How does a small protein grip a helical surface crowded with lysine and arginine? Those side chains offer charged tips and long nonpolar stems, and here they shared the site with glutamates and hydrophobic residues, so a partner had several kinds of chemistry to satisfy at once. The target was a bacterial LTXXQ motif family protein, and the binder was a three-helix minibinder of 77 residues.

Target sequence: MKKALILLILCFTTALFAQSKHEKIKALKVAHITKELDLTTKEAEEFWPIYNASEEKLHALRRTERKEIIKKIKDDFESLTNAEATALIEKSITIKEKELETFRQLVKDLKGIIPPKKIILLRKAEEDFKRQLLERFKKKRGN

Starting binder: QDLENLDDPEAVSELVEILYSMPPEDASNAFNYAEDVVEDIDEEEGEEEELGEDEFESKDSYLFLKALYEYIKFFYL

Modelled complex:
């Protein structure tokens, strides 16, 4: 009993440390969006798990597009048959449909968590963050 | 301008200007692609926390801009 509880605590601690190694861009994004949406402490506590789950789904979809569609076209275009091209087109459409559904689900999950006005601002806050990160990385390269 | 040389500040500045001149949805897609590439590489390599914030951002900024260039070259240039 006591040894099993200690192992569970160690597993949680290890997972938290591993997660922190990869969060520099995510930490900047969290700070920016929390500020731009003026999220209260309670809103942020409920918003971020929902938003992060949505972003993870989008990341997986874009990884599929990158590795299975874009890479195939880049590497094999000259040998691509019409049947293969048709399959890639259909897969691309399916990915876009799933991206839209992921956004629909995000909006549904955020209803009752943050005011709709803050949901409208989310898209702008995301685009503002992209611009700020780009300028930060441009400056980092010695400009 | 040789956009492949991302150690050259003028090449980086021109790449960023190309991104700003793109239609907003295209620019967003390019950004998302580059962000995702960096995230995948960082997760696969298990970046060490002992790297200073400055050294870590220098690596991530290079990887991000390289992925951004490769996406834009394929789809836009």

Every verdict on binding here rests on interfaces assessed in predicted structures, and neither structures nor outcomes were measured.

At the start, binder helix 1 lay along target L134, E135 and K138. Helix 2 presented acidic residues to target R62, R63 and R66, while helix 3 met target F137 and R141 near one end and I70, I73 and K74 near the other. Each variant was made from the running best, initially this design, and mutations always refer to the binder.

Consider D7Y, which was predicted to leave binding about the same. The aspartate, in a binder loop, had formed a salt bridge with target R141, whereas tyrosine only grazed that arginine. Other contacts shifted around it, with binder P9 arriving as Y62 and L65 withdrew. The salt bridge appeared dispensable, and the starting design remained the running best.

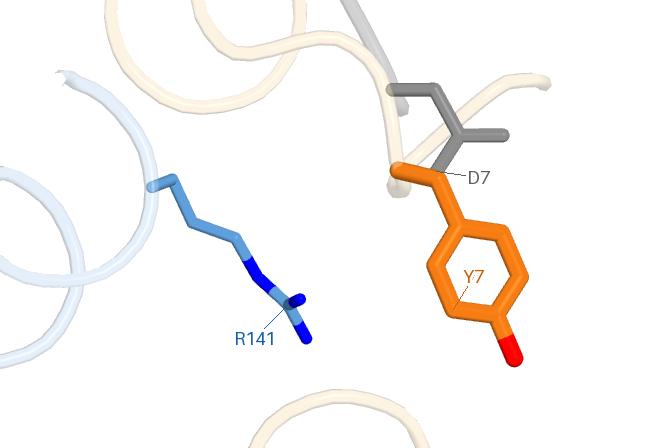
D7Y beside target R141, with the old side chain in gray, the new one in orange and target residues in blue. Throughout, dashed lines are the polar contacts of just the one model drawn; the text counts only contacts that most of the models share.

Against the target, the Y20L+E39K variant performed on par with the running best in the predictions. On helix 1, leucine touched target R131 but gave up the tyrosine's contacts with L134 and E135, including a hydrogen bond to the latter. On helix 2, the charge reversal exchanged a salt bridge to target K26 for one to target E56. A loss may have offset a gain, or both may have mattered little. Neither mutation was kept.

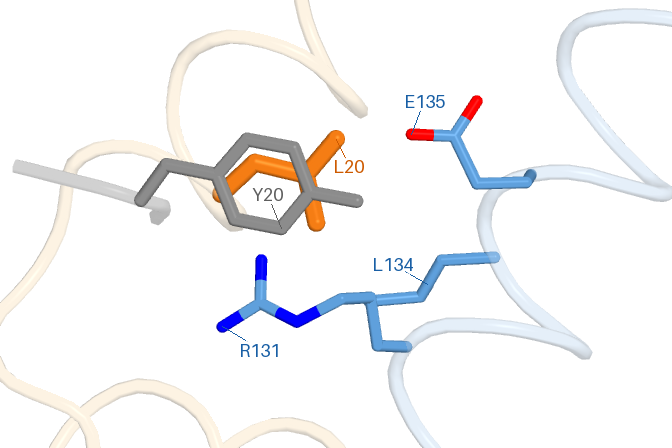
Y20L with target R131, L134 and E135.

The change was L19Y+E39R, and the predicted hold on the target was tighter. Tyrosine on helix 1 rested against target L134, as leucine had. Arginine on helix 2 dropped the glutamate's bridge to target K26, paired with target E56, lay against H22 and H59, and hydrogen-bonded to H59. That bond, which lysine had not made, may have helped, although the credit could not be separated from L19Y. Both mutations entered the running best.

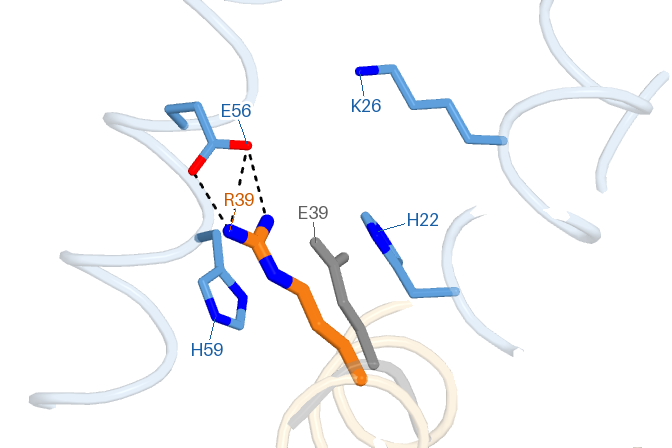
E39R among target H22, K26, E56 and H59.

Seemingly, the E49D+L51E+F56E variant's computed affinity was the same as that of the running best. The loop residues at binder positions 49 and 51 had only skimmed the target and now made no lasting contact. On helix 3, glutamate lost most of the phenylalanine's contact with target K24 and I25. A new hydrogen bond from binder S58 to target R141 may have compensated. The variant was set aside.

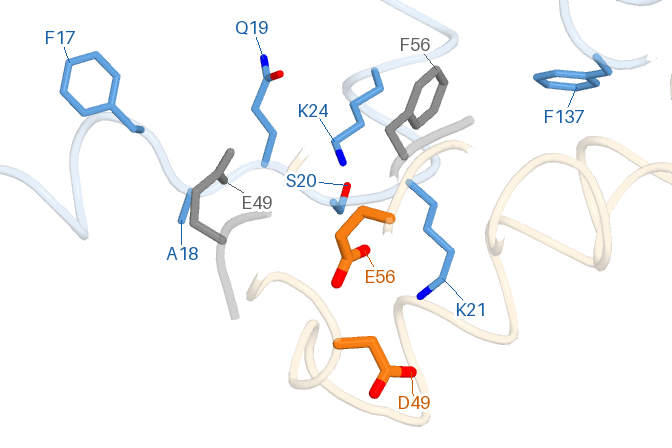
F56E and E49D with target F17 through K21, K24 and F137.

If the binder took on P9N, its engagement with the target was expected to be preserved. Asparagine on helix 1 sat against target G142 just as proline had, and binder L6 gained a backbone hydrogen bond to target R141. The proline ring apparently supplied nothing essential here, and the running best stood.

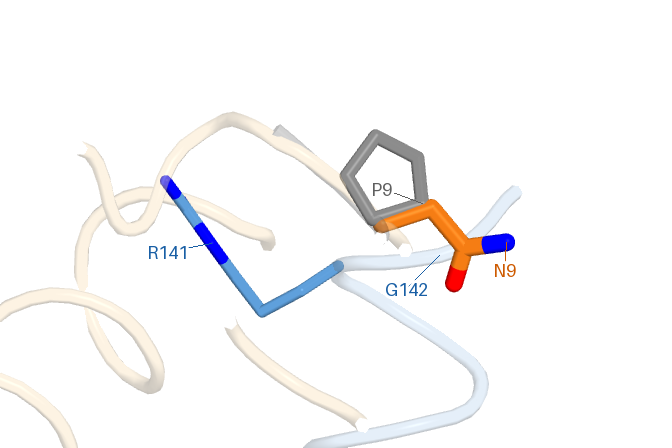
P9N next to target R141 and G142.

Consider Y33F+F64V, which tended to leave modelled binding alone. Without its hydroxyl, the helix 2 ring still leaned on target R66 but no longer on I70. On helix 3, the smaller valine still reached target F137. Keeping these contacts perhaps made the trimming tolerable, but neither mutation was carried forward.

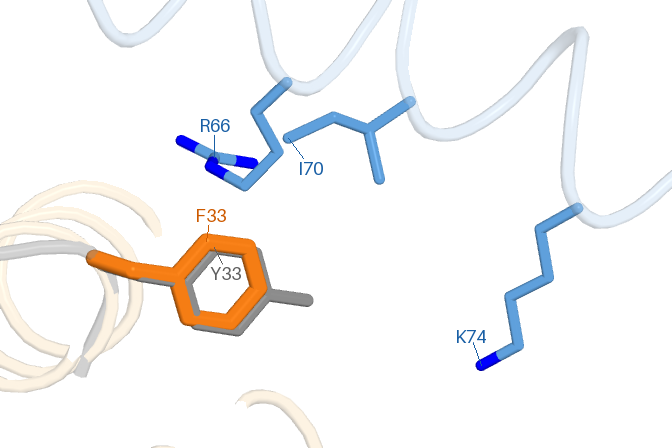
Y33F with target R66, I70 and K74.

Against the target, the E35Q+E50K+E57K variant was predicted to match the running best. Binder positions 35, on helix 2, and 50, in a loop, made at most glancing contact before and after. On helix 3, E57 had formed a salt bridge with target R136 and touched K140, while lysine engaged neither, as like charges would suggest. New contacts from binder F56 to target L133 and F137 may have covered the loss. The running best was unchanged.

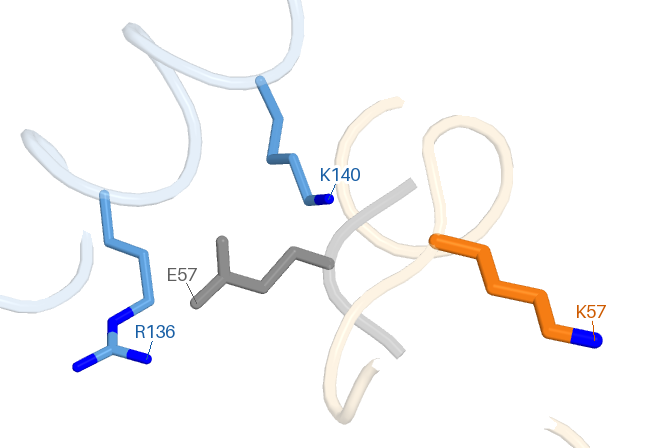
E57K with target R136 and K140.

The change was F31Q+Y62E+F74I, and the computed effect was a tighter hold. On helix 2, phenylalanine had lain against target K130 and L133; glutamine stayed with K130 and hydrogen-bonded to its backbone. On helix 3, glutamate kept the tyrosine's contact with target R141, a plausible charge match although no salt bridge appeared. Isoleucine retained target K74 but lost I73. No mutation was tested alone, and all three joined the running best.

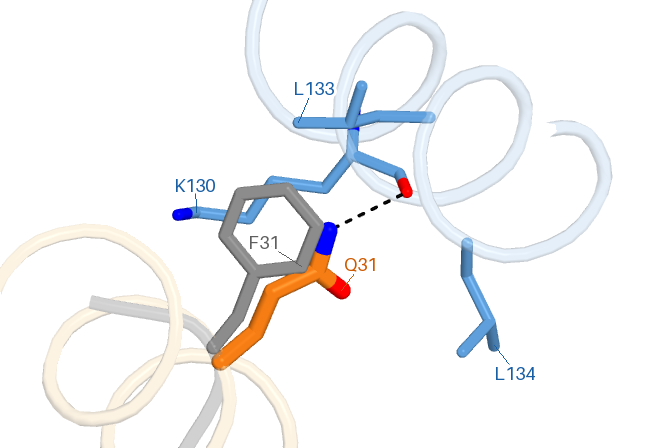
F31Q beside target K130, L133 and L134.

The P9R+S13Y+E70H variant's predicted affinity seemed far lower than that of the running best. Binder positions 9 and 13, on helix 1, had little or no target contact in either design. On helix 3, however, histidine lost the salt bridge between binder E70 and target K74, and the whole binder shifted. Losing that pair while making the binder less negative may have suited this basic surface poorly. The variant was dropped.

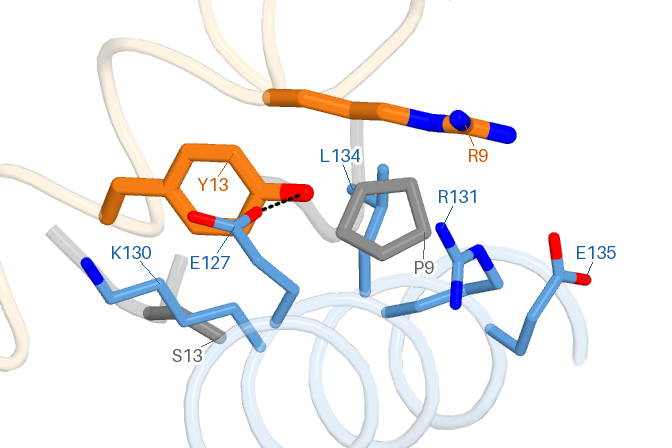
S13Y and P9R with target E127, K130, R131, L134 and E135, the old binder laid onto the new pose.

If the binder took on S61Y, its engagement was predicted to be severely impaired. The small helix 3 serine had nestled against target F137 and R141. Tyrosine touched F137 and K140 instead, and salt bridges from binder D54 to target K140 and from binder E57 to target R136 disappeared. The ring was probably too bulky to fit without disturbing its neighbours, and serine stayed.

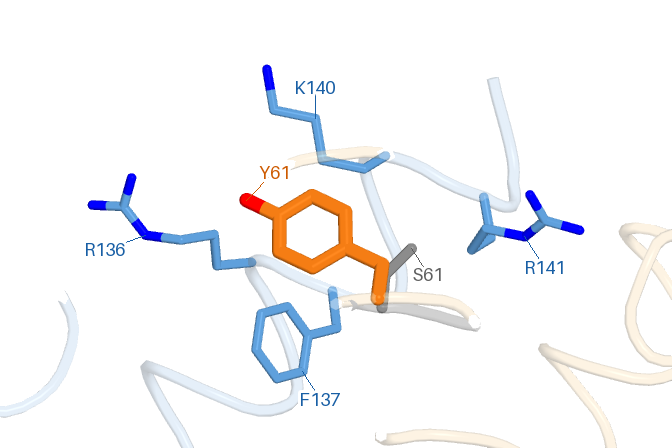
S61Y among target R136, F137, K140 and R141.

Consider D60L, which improved binding in the predictions. The helix 3 aspartate had touched only target F137, whereas leucine also reached target K21, K24 and I25. A nonpolar side chain probably suited this patch of ring, isoleucine and lysine stems better than a carboxylate, which is costly to strip of water. As a lone mutation, D60L could take the credit, and it entered the running best.

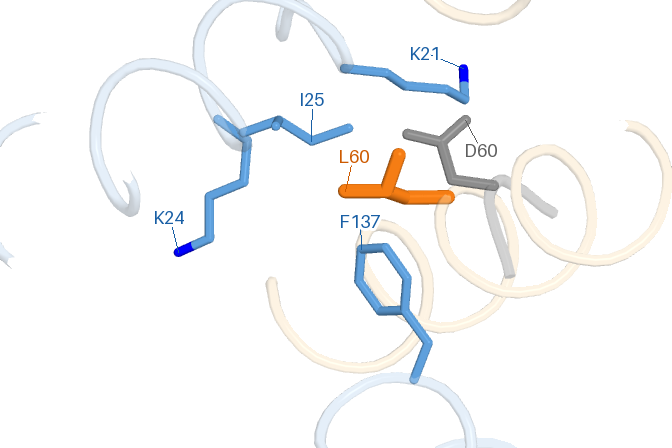
D60L with target K21, K24, I25 and F137.

Against the target, the E44V variant was computed to perform on par with the running best. The helix 2 glutamate had only brushed target K67, and valine found no steady partner. This position seemed too peripheral to matter much, and the mutation was not kept.

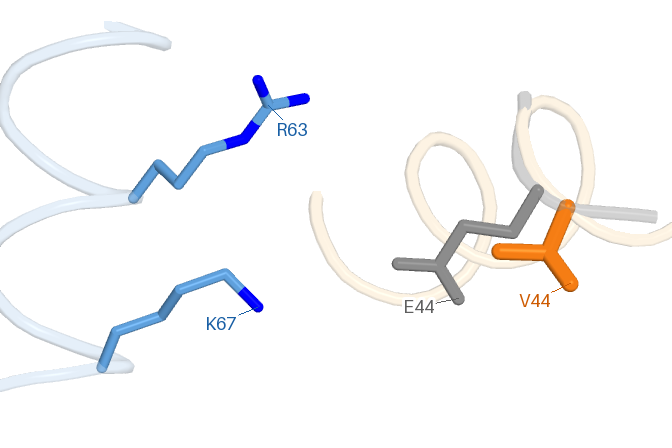
E44V with target R63 and K67.

The change was E35D+D36P, and the predicted hold was far looser. On helix 2, E35 had touched target I25, while D36 had hydrogen-bonded to target H59 and formed salt bridges with R62 and R66. The variant could not be placed reliably on the target, so its contacts were unknown. Proline was the likelier culprit, since it removes the charge and tends to break helices. Both mutations were discarded.

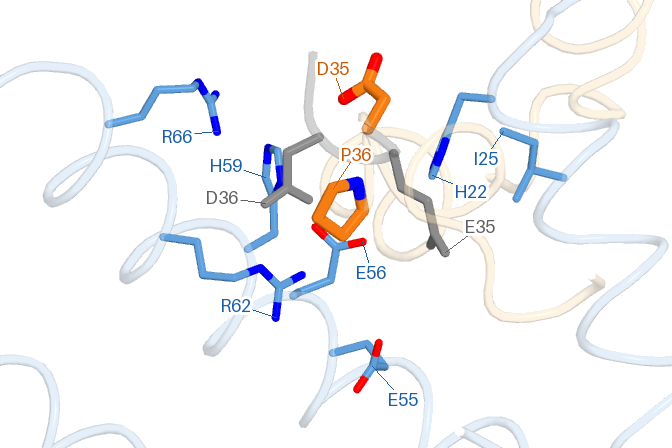
D36P and E35D laid onto the earlier design's pose, with target residues including I25, H59, R62 and R66.

Compared with that of the running best, the E35R+F56M+Y71H variant's modelled affinity was much lower. Binder E35 had met target I25, and on helix 3, F56 had spread across target Q19, S20, K21 and K24 while Y71 grazed target I70. No trustworthy arrangement emerged for the variant, which was rejected. Losing the ring at 56 or adding positive charge at 35 could have contributed, but the cause remained unresolved.

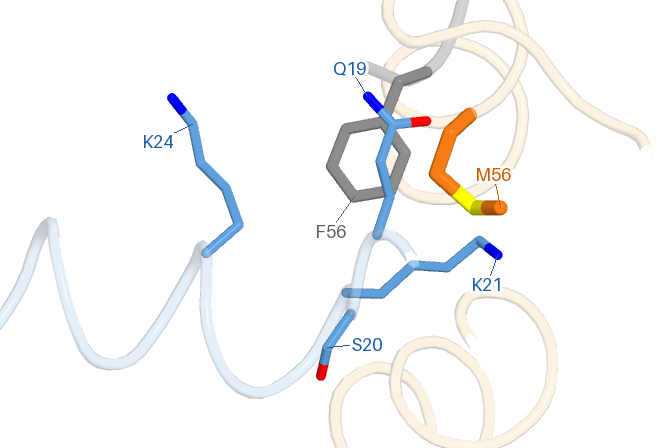
F56M laid onto the earlier design's pose, with target Q19, S20, K21 and K24.

If the binder took on D40K+E48A, its engagement was expected to be greatly weakened. D40 on helix 2 had formed a salt bridge with target R66, and E48 in a loop with target K21. Both acids were removed, and the new lysine would presumably have faced like charges. That reading rested on the old contacts, because the variant's placement was uncertain. The running best kept both acids.

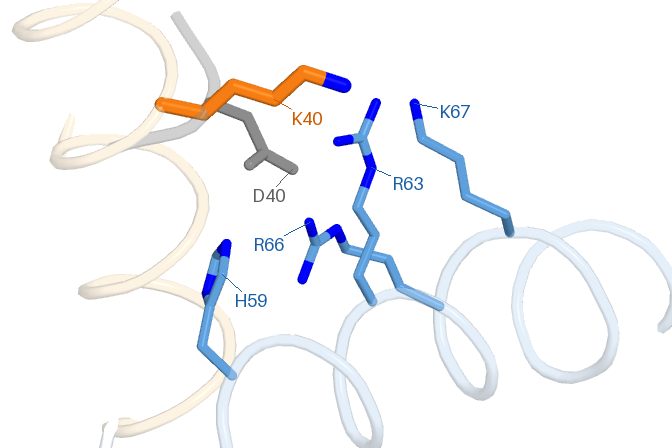
D40K laid onto the earlier design's pose, with target H59, R63, R66 and K67.

Consider V16I+Q31F, which left predicted binding about where it was. Isoleucine on helix 1 kept target K138 but lost L134. Restoring phenylalanine at binder position 31 traded the hydrogen bond to the target K130 backbone for nonpolar contact with L133 and L134. Either chemistry seemed workable, which cautioned against crediting the earlier gain to F31Q alone. The pair was not adopted.

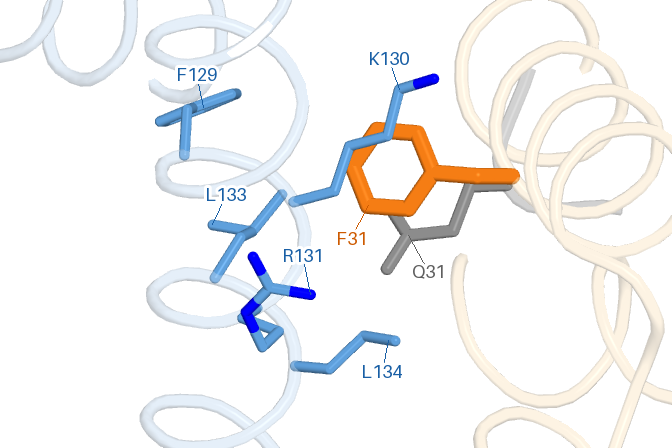
Q31F among target F129, K130, R131, L133 and L134.

Against the target, the L6T+E47K+D54I variant ranked level with the running best in predicted binding. In the loops, threonine preserved the backbone hydrogen bond to target R141, and lysine replaced a faint contact with target L16 by touching Q19 and S20 and pairing with E23. On helix 3, isoleucine forfeited the aspartate's bonds to target K140. Gains and losses may have balanced, and the running best stood.

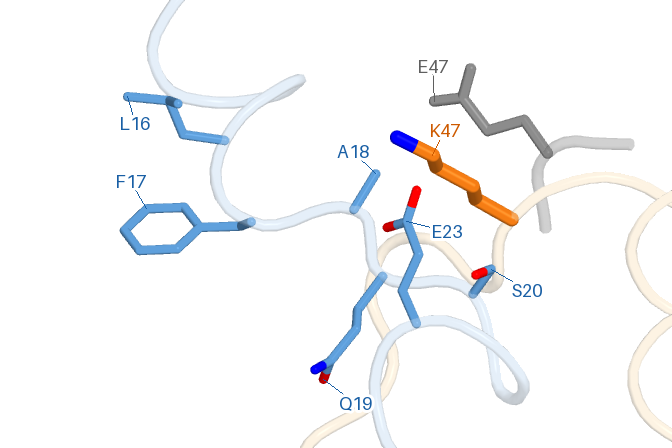
E47K with target L16 through S20 and E23.

The change was V16I+F56K, and the modelled hold was looser. This time isoleucine kept the valine's contacts with target L134 and K138. Lysine on helix 3 only skimmed target Q19, where phenylalanine had covered Q19, S20, K21 and K24. Since V16I had been tolerated in another pairing, F56K was the likelier cause, perhaps through lost contact and repulsion from the target's lysines. Neither mutation was kept.

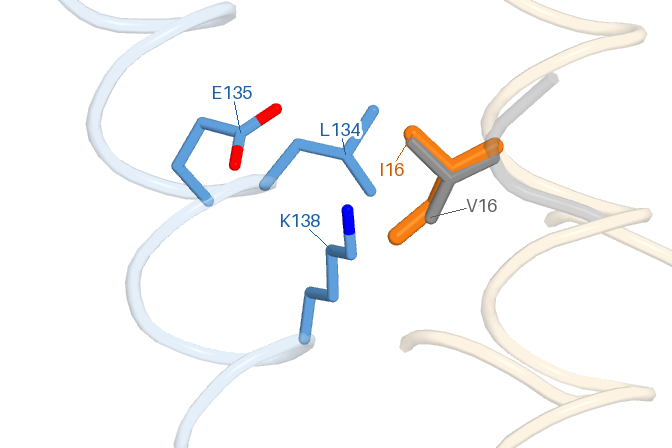
V16I beside target L134, E135 and K138.

The best design overall carried L19Y+F31Q+E39R+D60L+Y62E+F74I. It ranked far above the start in predicted binding, and its interface was modelled with confidence.

Final binder: QDLENLDDPEAVSELVEIYYSMPPEDASNAQNYAEDVVRDIDEEEGEEEELGEDEFESKLSELFLKALYEYIKIFYL

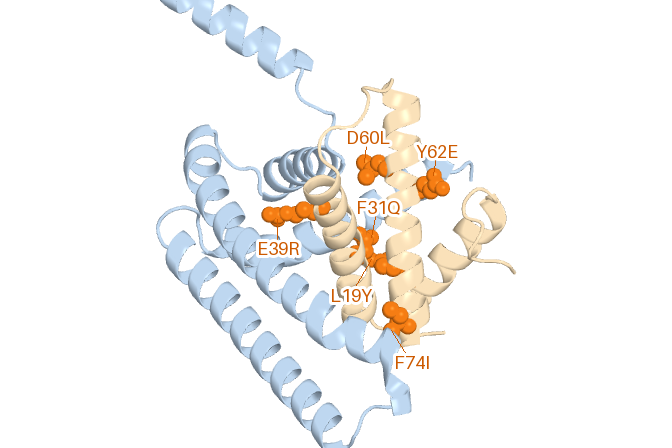
The final complex, with the target in pale blue, the binder in pale orange and side chains that differ from the start as orange spheres.

For this target, the predictions favored matching charge locally. On binder helix 2, that meant acids at 36, facing target R62 and R66, and at 40, facing R66, but arginine at 39, facing target E56 and H59. That arginine improved the ranking together with tyrosine at binder position 19, against target L134. Binder glutamates at 48 and 70 paired with target K21 and K74, respectively. Variants that removed any of these acids fared far worse, though each carried other mutations too.

The clearest preferences lay side by side on binder helix 3: a nonpolar leucine at 60, spanning target I25 and F137, and a small residue at 61. Phenylalanine at binder position 56 looked worth keeping once that leucine was present, although glutamate had been tolerated earlier. Binder position 31 accepted glutamine or phenylalanine, and 7 and 44 tolerated the mutations tried. The predictions argued against a bulky ring at 61 and, less directly, against proline within helix 2 and lysine at binder positions 40 or 56, where the target already presented positive charge.